The target is serine acetyltransferase from Alteromonadaceae, and the binder is a nanobody of 119 residues. None of these binders has been made or assayed; every structure and outcome here is computed.

Target sequence: MQNEHSQEHKNCDKYHHSFWKGLRFNIRQDINRYLTKSQTNKALGKGFKRRLSAFFMPEIQCLMLYRLAHFLYVNQWKNLGLFVARLNQIVHKVNIPPQSCIGPGCRLSHPPGVVFHGSAGKRLTLFSLAVCYSSTASADTILEACPRLGNNVQLGAYTTVSGPIKISDNVKIFPLLQTKRDIGKNKTLIRRKLRYKISSH

Starting nanobody: EVQLLESGGGLVQPGGSLRLSCAASGRLSSIPILAWFRQAPGKERELVSEIALGDITYYADSVKGRFTISRDNSKNTLYLQMNSLKPEDTAVYYCNAIEFDVTRPIHYWGQGTLVTVSS

This is the structural model for those sequences.
């Protein structure tokens, strides 16, 4: 009992979420990952302005609100953390509870529609309408009841990952797929046959 | 607040078919996860089938190939087509809608509809 729950809590703490330095580091890593993806041929002397401009991008604002909400929540300011998470939901159309634990360097490629209940390591990537949850989770059980993702995990658009499952390092799940089962390291989930359901509308 | 009302249950012979319907009071097109559950006498409620946004479906192994989940957003209705019914499929079937609050999933349940498969 104690070992698994305590270990997940301790793994979240290794990202220093409860410290100002940790919050700042995590946000900086999110920005660094954003800038790496967006521009690589910038003119000399423009790097600071590009870095500052990231603060106005919805992807970065969404992550900053999540990280602030998480910081407040784990530092005894739970109601304020919940308020910040609600604001994030209203403004950016995401559902990332402050209890969720996301390591540094997260990328939200298309924030609207994303639901992330659970934990992830470094360099998580979430595309639009990616859903990570557990139907049995409550506010107090998110980290133990919801999926646990490793490092460098990518959830494609319209994916569903659910249950108390482990998604290991370097897993990529292509769009329009779901899993309720553990996935080992370095796997890529793809659809072998495309199945369509056509109905009258 | 989403209200769900199941219909279409009844008595059917083994090998027969039934189509369950679930009418919703809210927009089904905005609900991330819709599902059918069932509960046989003396057993726990179990997931039968699930449909997510983008019409991504899931089926329990015991019904795969025999049951088809679908939705019709114009009629605001979730369906479960049940073919090749077996006595083991006898249960109360529940419609389920899952929305996400900031802190947890919120489940909305219908009252259930009884399906009996016997000769």

Numbering runs sequentially along each chain, without an antibody scheme. The starting design leans mainly on CDR3. Its F100 lies against the target's strand residues V115, V131 and Y133, its D101 pairs with R86 on a target helix, and its R104, P105 and H107 follow the target loop around S135 to S138. From CDR2, E50 hydrogen-bonds to target Y133 and forms a salt bridge with target K180. Each mutant is made from the best design so far, the incumbent, and compared with it.

## Mutant 1: positions 55, 99 and 103

The changes are D to G at position 55, E to D at position 99 and T to S at position 103. The mutant underperforms the starting design in silico and has no reliable pose. Of the three original residues, only T103 holds a steady contact, with target L82. Serine lacks its methyl group, but the loss cannot be assigned to that alone.

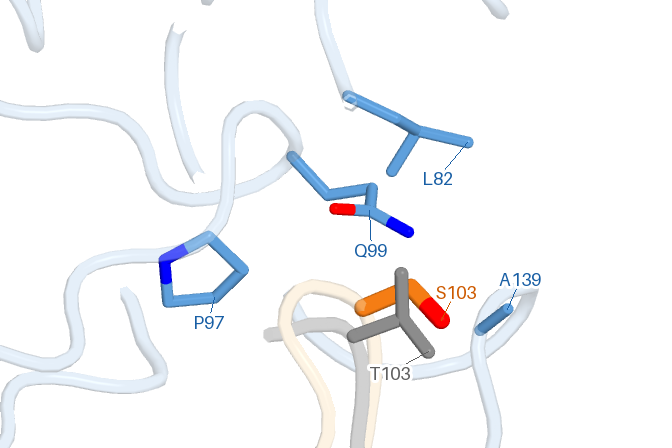
T to S at position 103 near target L82, P97, Q99 and A139, with the old side chain gray, the new one orange and target residues blue. Throughout, dashed lines are the polar contacts of just the one model drawn; the description keeps to bonds found in a majority of the models.

## Mutant 2: positions 105 and 107

With P to W at position 105 and H to Y at position 107, the nanobody underperforms in silico. In the incumbent, P105 rests on target A137 and H107 hydrogen-bonds to the backbone of target S135. Larger rings may crowd this loop, though the mutant's placement is too uncertain to tell.

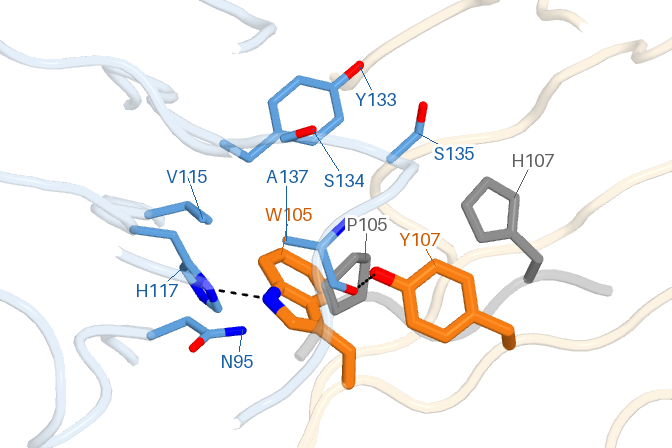
P to W at position 105 and H to Y at position 107, near target Y133, S135 and A137.

## Mutant 3: position 104

A single change in CDR3, R to Q at position 104, outperforms the incumbent in silico and is carried forward. Like arginine, glutamine lies against target S138, but it adds a hydrogen bond to the backbone of target A139. A shorter, neutral amide seems better matched to this uncharged stretch of loop.

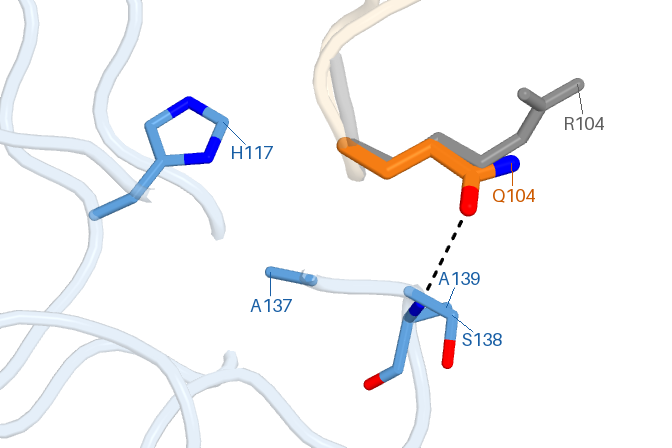
R to Q at position 104, beside target A137, S138 and A139.

## Mutant 4: positions 53 and 100

This mutant combines L to Y at position 53 with F to R at position 100, and it underperforms badly in silico. L53 only grazes target Y158, whereas F100 covers target N95, V115, V131 and Y133. No credible pose emerges, possibly because a charge is costly on that largely nonpolar patch.

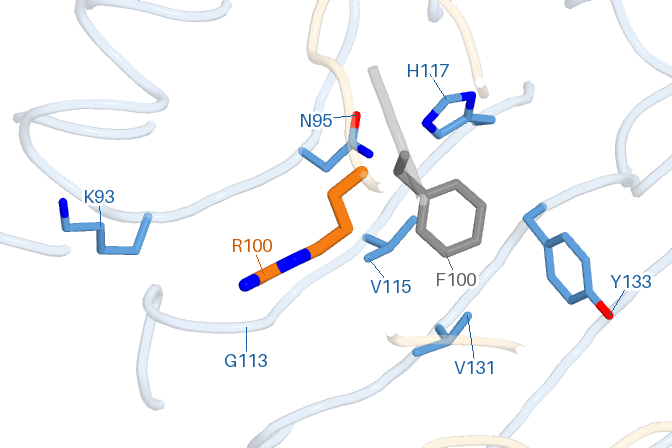
F to R at position 100, near target N95, V115, V131 and Y133.

## Mutant 5: positions 32, 102 and 103

Here the changes are P to F at position 32, V to Q at position 102 and T to A at position 103. Together they outperform the incumbent in silico, and all are kept.

The pose shifts. Where P32 in CDR1 had no lasting contact, F32 covers target V115, V131 and Y133, while binder F100 gains target H117. Q102 lies on target L82 and R86, where valine met A85 and R86, and its backbone bonds to target Q89. A103 settles against target N95, I96 and P97, which suggests that a small side chain lets CDR3 approach closely. The binder gives up some CDR2 packing, and no one change can claim the gain.

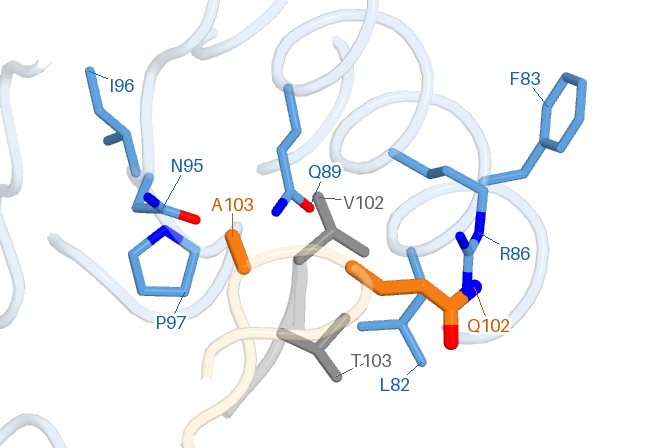
T to A at position 103 and V to Q at position 102 near target L82, R86, Q89 and P97, with the old binder laid onto the new pose.

## Mutant 6: positions 100 and 103

Changing F to L at position 100 and A to V at position 103 yields a mutant that underperforms in silico. Leucine makes a backbone bond to target N95 but loses the ring's packing on N95, V115 and H117. Valine sits toward target A85 and R86, without alanine's backbone bonds to Q89 and H117. Binder D101 also loses its salt bridge, so the disturbance appears to spread along CDR3.

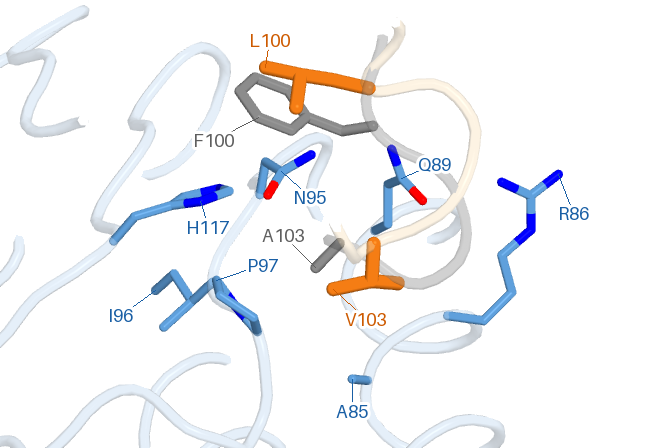
A to V at position 103 and F to L at position 100, near target R86, N95, P97 and H117.

## Mutant 7: positions 52 and 98

A to L at position 52 comes with I to L at position 98. The pair outperforms the incumbent in silico and replaces it. The contacts do not explain why: L52 merely brushes target Y133 and T160, L98 trades packing on target S135 for a glancing touch of S134, and binder F32 slips off target Y133.

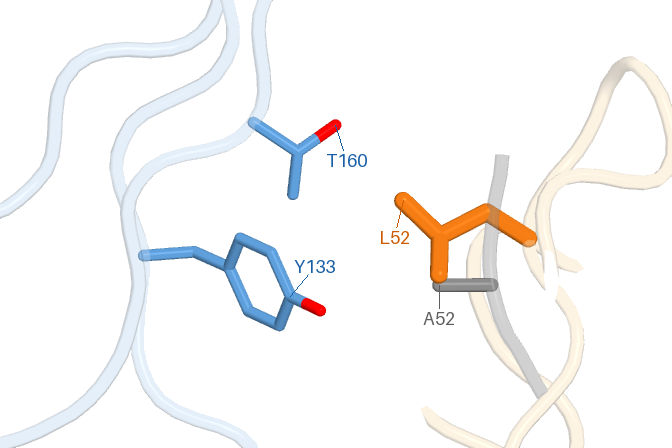
A to L at position 52, near target Y133 and T160.

## Mutant 8: positions 58, 100 and 103

The mutant carries Y to F at position 58, F to I at position 100 and A to V at position 103. In silico it underperforms by a wide margin. F58 still lies on target K180, but I100 packs only on target V115, and V103 again turns toward the target helix. The binder's D101 salt bridge and E50 bond to target Y133 both vanish. As in mutant 6, branched side chains at 100 and 103 seem to unseat the loop.

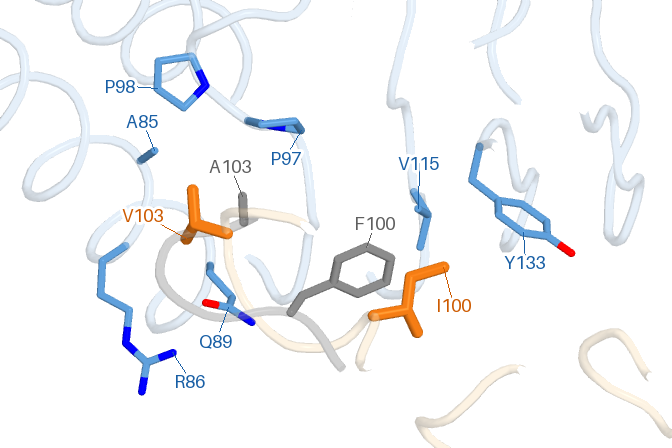
A to V at position 103 and F to I at position 100, near target A85, R86, P97 and V115.

## Mutant 9: positions 33, 52 and 100

I to L at position 33, L to E at position 52 and F to W at position 100 together underperform heavily in silico. No dependable pose remains. Tryptophan may be too large for the site on target N95, V115 and H117, but the other two changes disturb the surroundings of target Y133, one of them adding a charge.

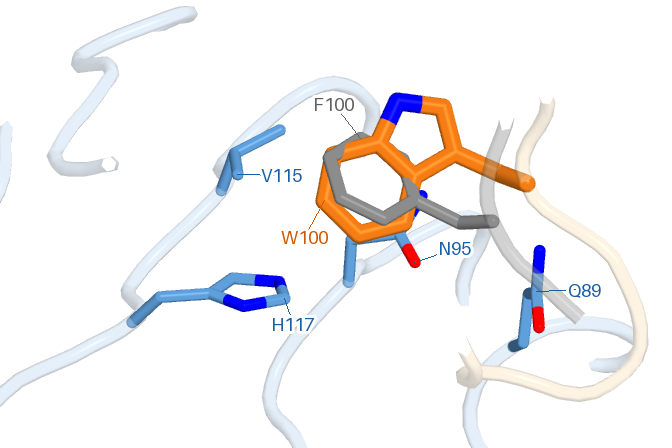
F to W at position 100 near target N95, V115 and H117, with the mutant laid onto the incumbent's pose.

## Mutant 10: positions 102, 104 and 105

The changes are Q to V at position 102, Q to R at position 104 and P to S at position 105. The result underperforms severely in silico and cannot be placed with confidence. In the incumbent, Q102 bonds to the backbone of target L82, Q104 now bonds to target Q99, and P105 nestles among target A137, S138, A139 and I142. Removing both amides and the rigid ring probably costs CDR3 several anchors at once.

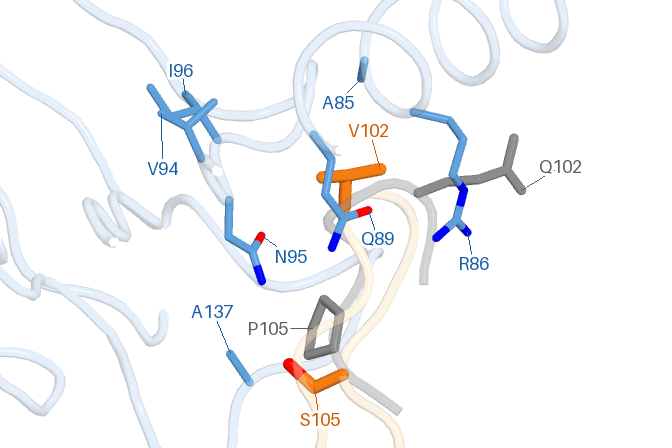
Q to V at position 102 and P to S at position 105, near target A85, R86, Q89 and A137.

## Mutant 11: positions 34, 54 and 55

With L to V at position 34, G to N at position 54 and D to G at position 55, the mutant outperforms in silico and becomes the incumbent. None of these positions steadily touches the target, before or after. Framework F37 gains target S135, while binder F32 and A103 each lose a contact. Any benefit is presumably indirect, perhaps through loop shape.

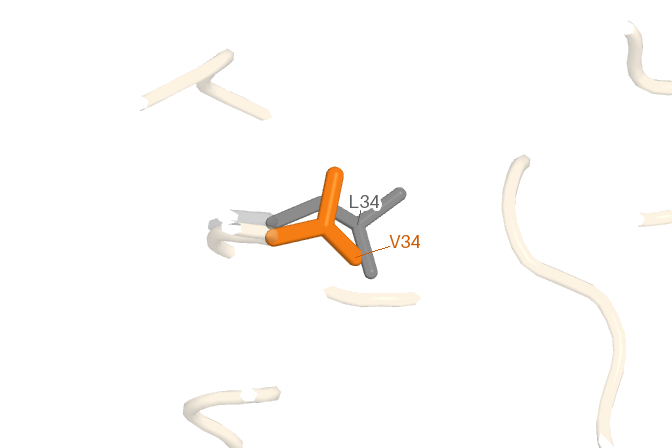
L to V at position 34, with no target residue near enough to be drawn.

## Mutant 12: positions 50, 58 and 100

This mutant has E to P at position 50, Y to F at position 58 and F to R at position 100. It sharply underperforms in silico, with no settled pose. Proline cannot reproduce E50's hydrogen bonds to target Y133 and S135 or its salt bridge with K180, and arginine again displaces the ring at 100. Either loss might suffice.

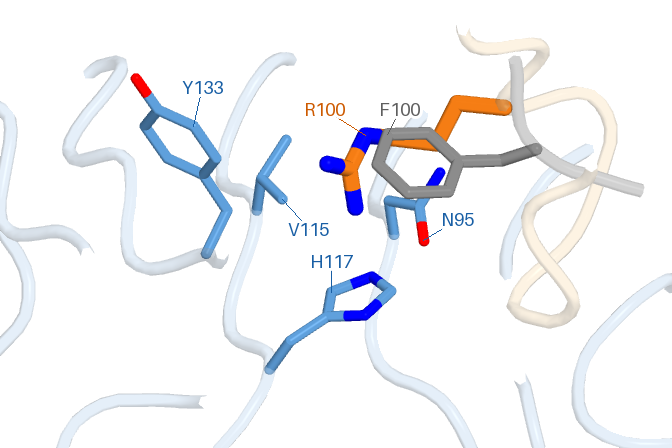
F to R at position 100 near target N95, V115, H117 and Y133, with the mutant laid onto the incumbent's pose.

## Mutant 13: positions 50, 100 and 104

Combining E to L at position 50, F to Q at position 100 and Q to V at position 104 makes a nanobody that greatly underperforms in silico. Its pose is unresolved. Two hydrogen-bonding side chains turn nonpolar, while the ring over target V115 turns polar, so the chemistry is plausibly mismatched at all three sites.

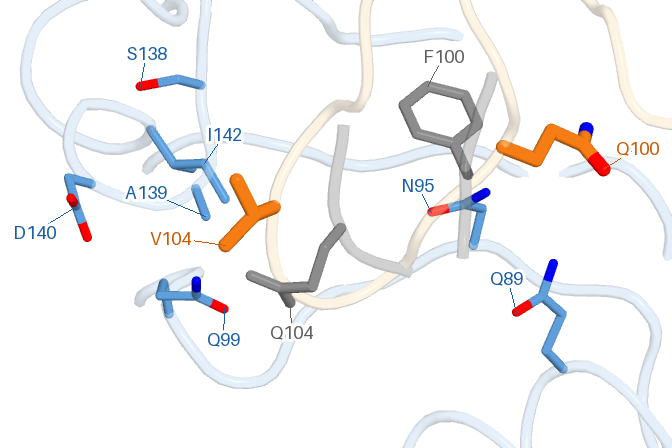
Q to V at position 104 and F to Q at position 100 near target N95, Q99 and A139, with the mutant laid onto the incumbent's pose.

## Mutant 14: positions 31, 33 and 58

The changes are I to L at position 31, I to A at position 33 and Y to D at position 58. This combination outperforms the incumbent in silico and succeeds it. Tyrosine only leaned on target K180, whereas D58 also forms a salt bridge with it, as binder E50 gives up its own. A33 no longer reaches target Y133, but binder F32 and L98 now do, perhaps using the vacated room. Position 31 stays clear of the target. Both the new charge pair and the repacking may contribute.

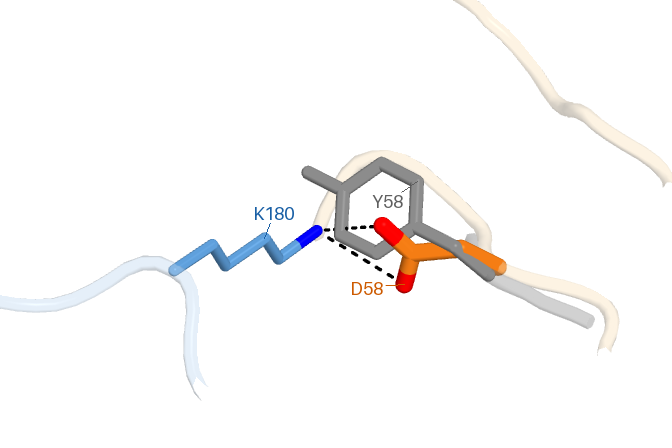
Y to D at position 58, beside target K180.

## Mutant 15: positions 50, 103 and 104

E to V at position 50, A to S at position 103 and Q to S at position 104 underperform markedly in silico, leaving no trustworthy pose. Valine cannot make E50's bonds to target Y133 and S135. S103 brings a hydroxyl to where alanine meets target P97, and S104 is probably too short to reach target Q99.

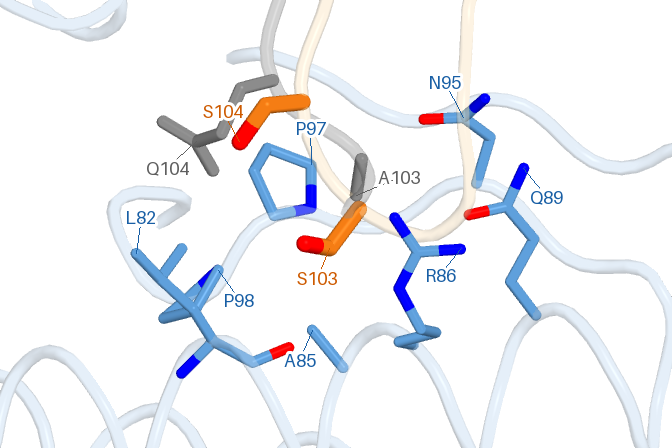
A to S at position 103 and Q to S at position 104 near target L82, N95 and P97, with the mutant laid onto the incumbent's pose.

## Mutant 16: position 105

On its own, P to Y at position 105 underperforms drastically in silico. Proline fits against target A137, S138, A139 and I142, while the tyrosine mutant finds no convincing pose. Since tryptophan and serine also appear in weaker-ranked mutants, the site likely depends on proline's compact ring and backbone restraint.

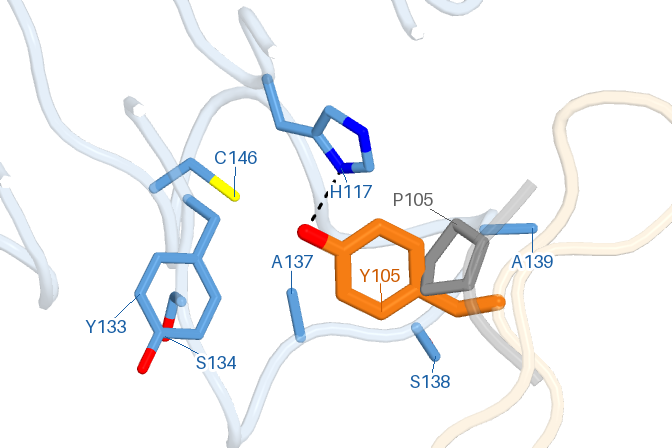
P to Y at position 105, near target A137, S138 and A139.

## Mutant 17: positions 52, 59 and 101

The mutant bears L to G at position 52, Y to W at position 59 and D to R at position 101, and it underperforms in silico. Each position loses a contact: L52's packing on target Y133, Y59's backbone bond to target K180 and D101's salt bridge with target R86. An arginine facing R86 would also be expected to repel it.

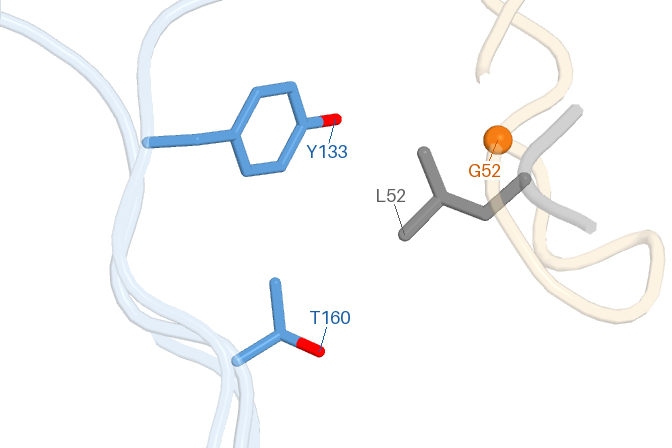
L to G at position 52, near target Y133 and T160.

## Mutant 18: positions 52 and 59

Pairing L to F at position 52 with Y to D at position 59 gives a mutant that underperforms substantially in silico. F52 keeps target Y133 and adds T160, yet D59 lacks the backbone bond to target K180, and binder I56 leaves target Q178. Those two losses also occur in mutant 17, suggesting that CDR2 moves out of place in both.

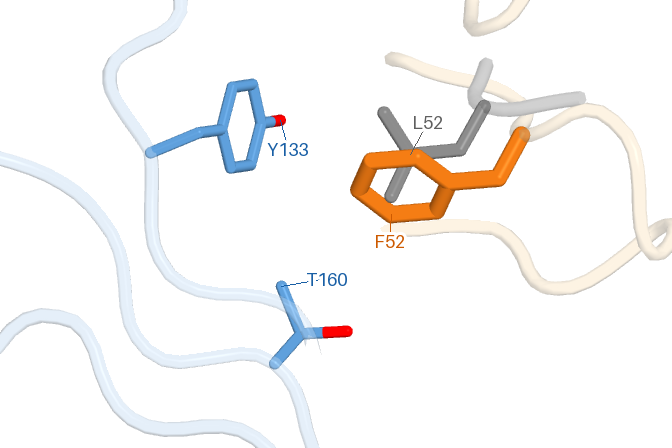
L to F at position 52, near target Y133 and T160.

## The resulting design

The overall best is mutant 14, which also carries the changes of mutants 3, 5, 7 and 11. It far outperforms the starting design in silico, and its interface is predicted with confidence.

Final nanobody: EVQLLESGGGLVQPGGSLRLSCAASGRLSSLFAVAWFRQAPGKERELVSEILLNGITDYADSVKGRFTISRDNSKNTLYLQMNSLKPEDTAVYYCNALEFDQAQPIHYWGQGTLVTVSS

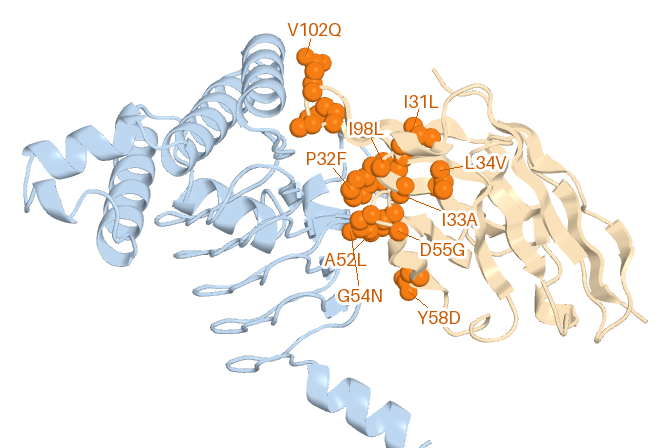
The whole final complex, with the target pale blue, the binder pale orange and side chains that differ from the start as orange spheres.

## What the predictions favor

On the target's strands, the predictions favor nonpolar cover: binder F100 over V115 and H117, and binder F32, L52 and L98 around Y133. Binder E50 supplies hydrogen bonds to target Y133 and S135. Acidic side chains suit the target's basic residues, with binder D101 facing R86, D58 facing K180 and D61 facing R181. The rest of CDR3 does best with glutamine at 102 and 104 beside target L82, alanine at 103 against target P97, and proline at 105 on the target loop from A137 to A139.

The predictions disfavor replacing binder F100, E50 or Y59, putting valine or serine at 103, and reversing the charge at 101, although these changes always come in company. The cleanest evidence, from single changes, favors glutamine over arginine at 104 and proline over tyrosine at 105.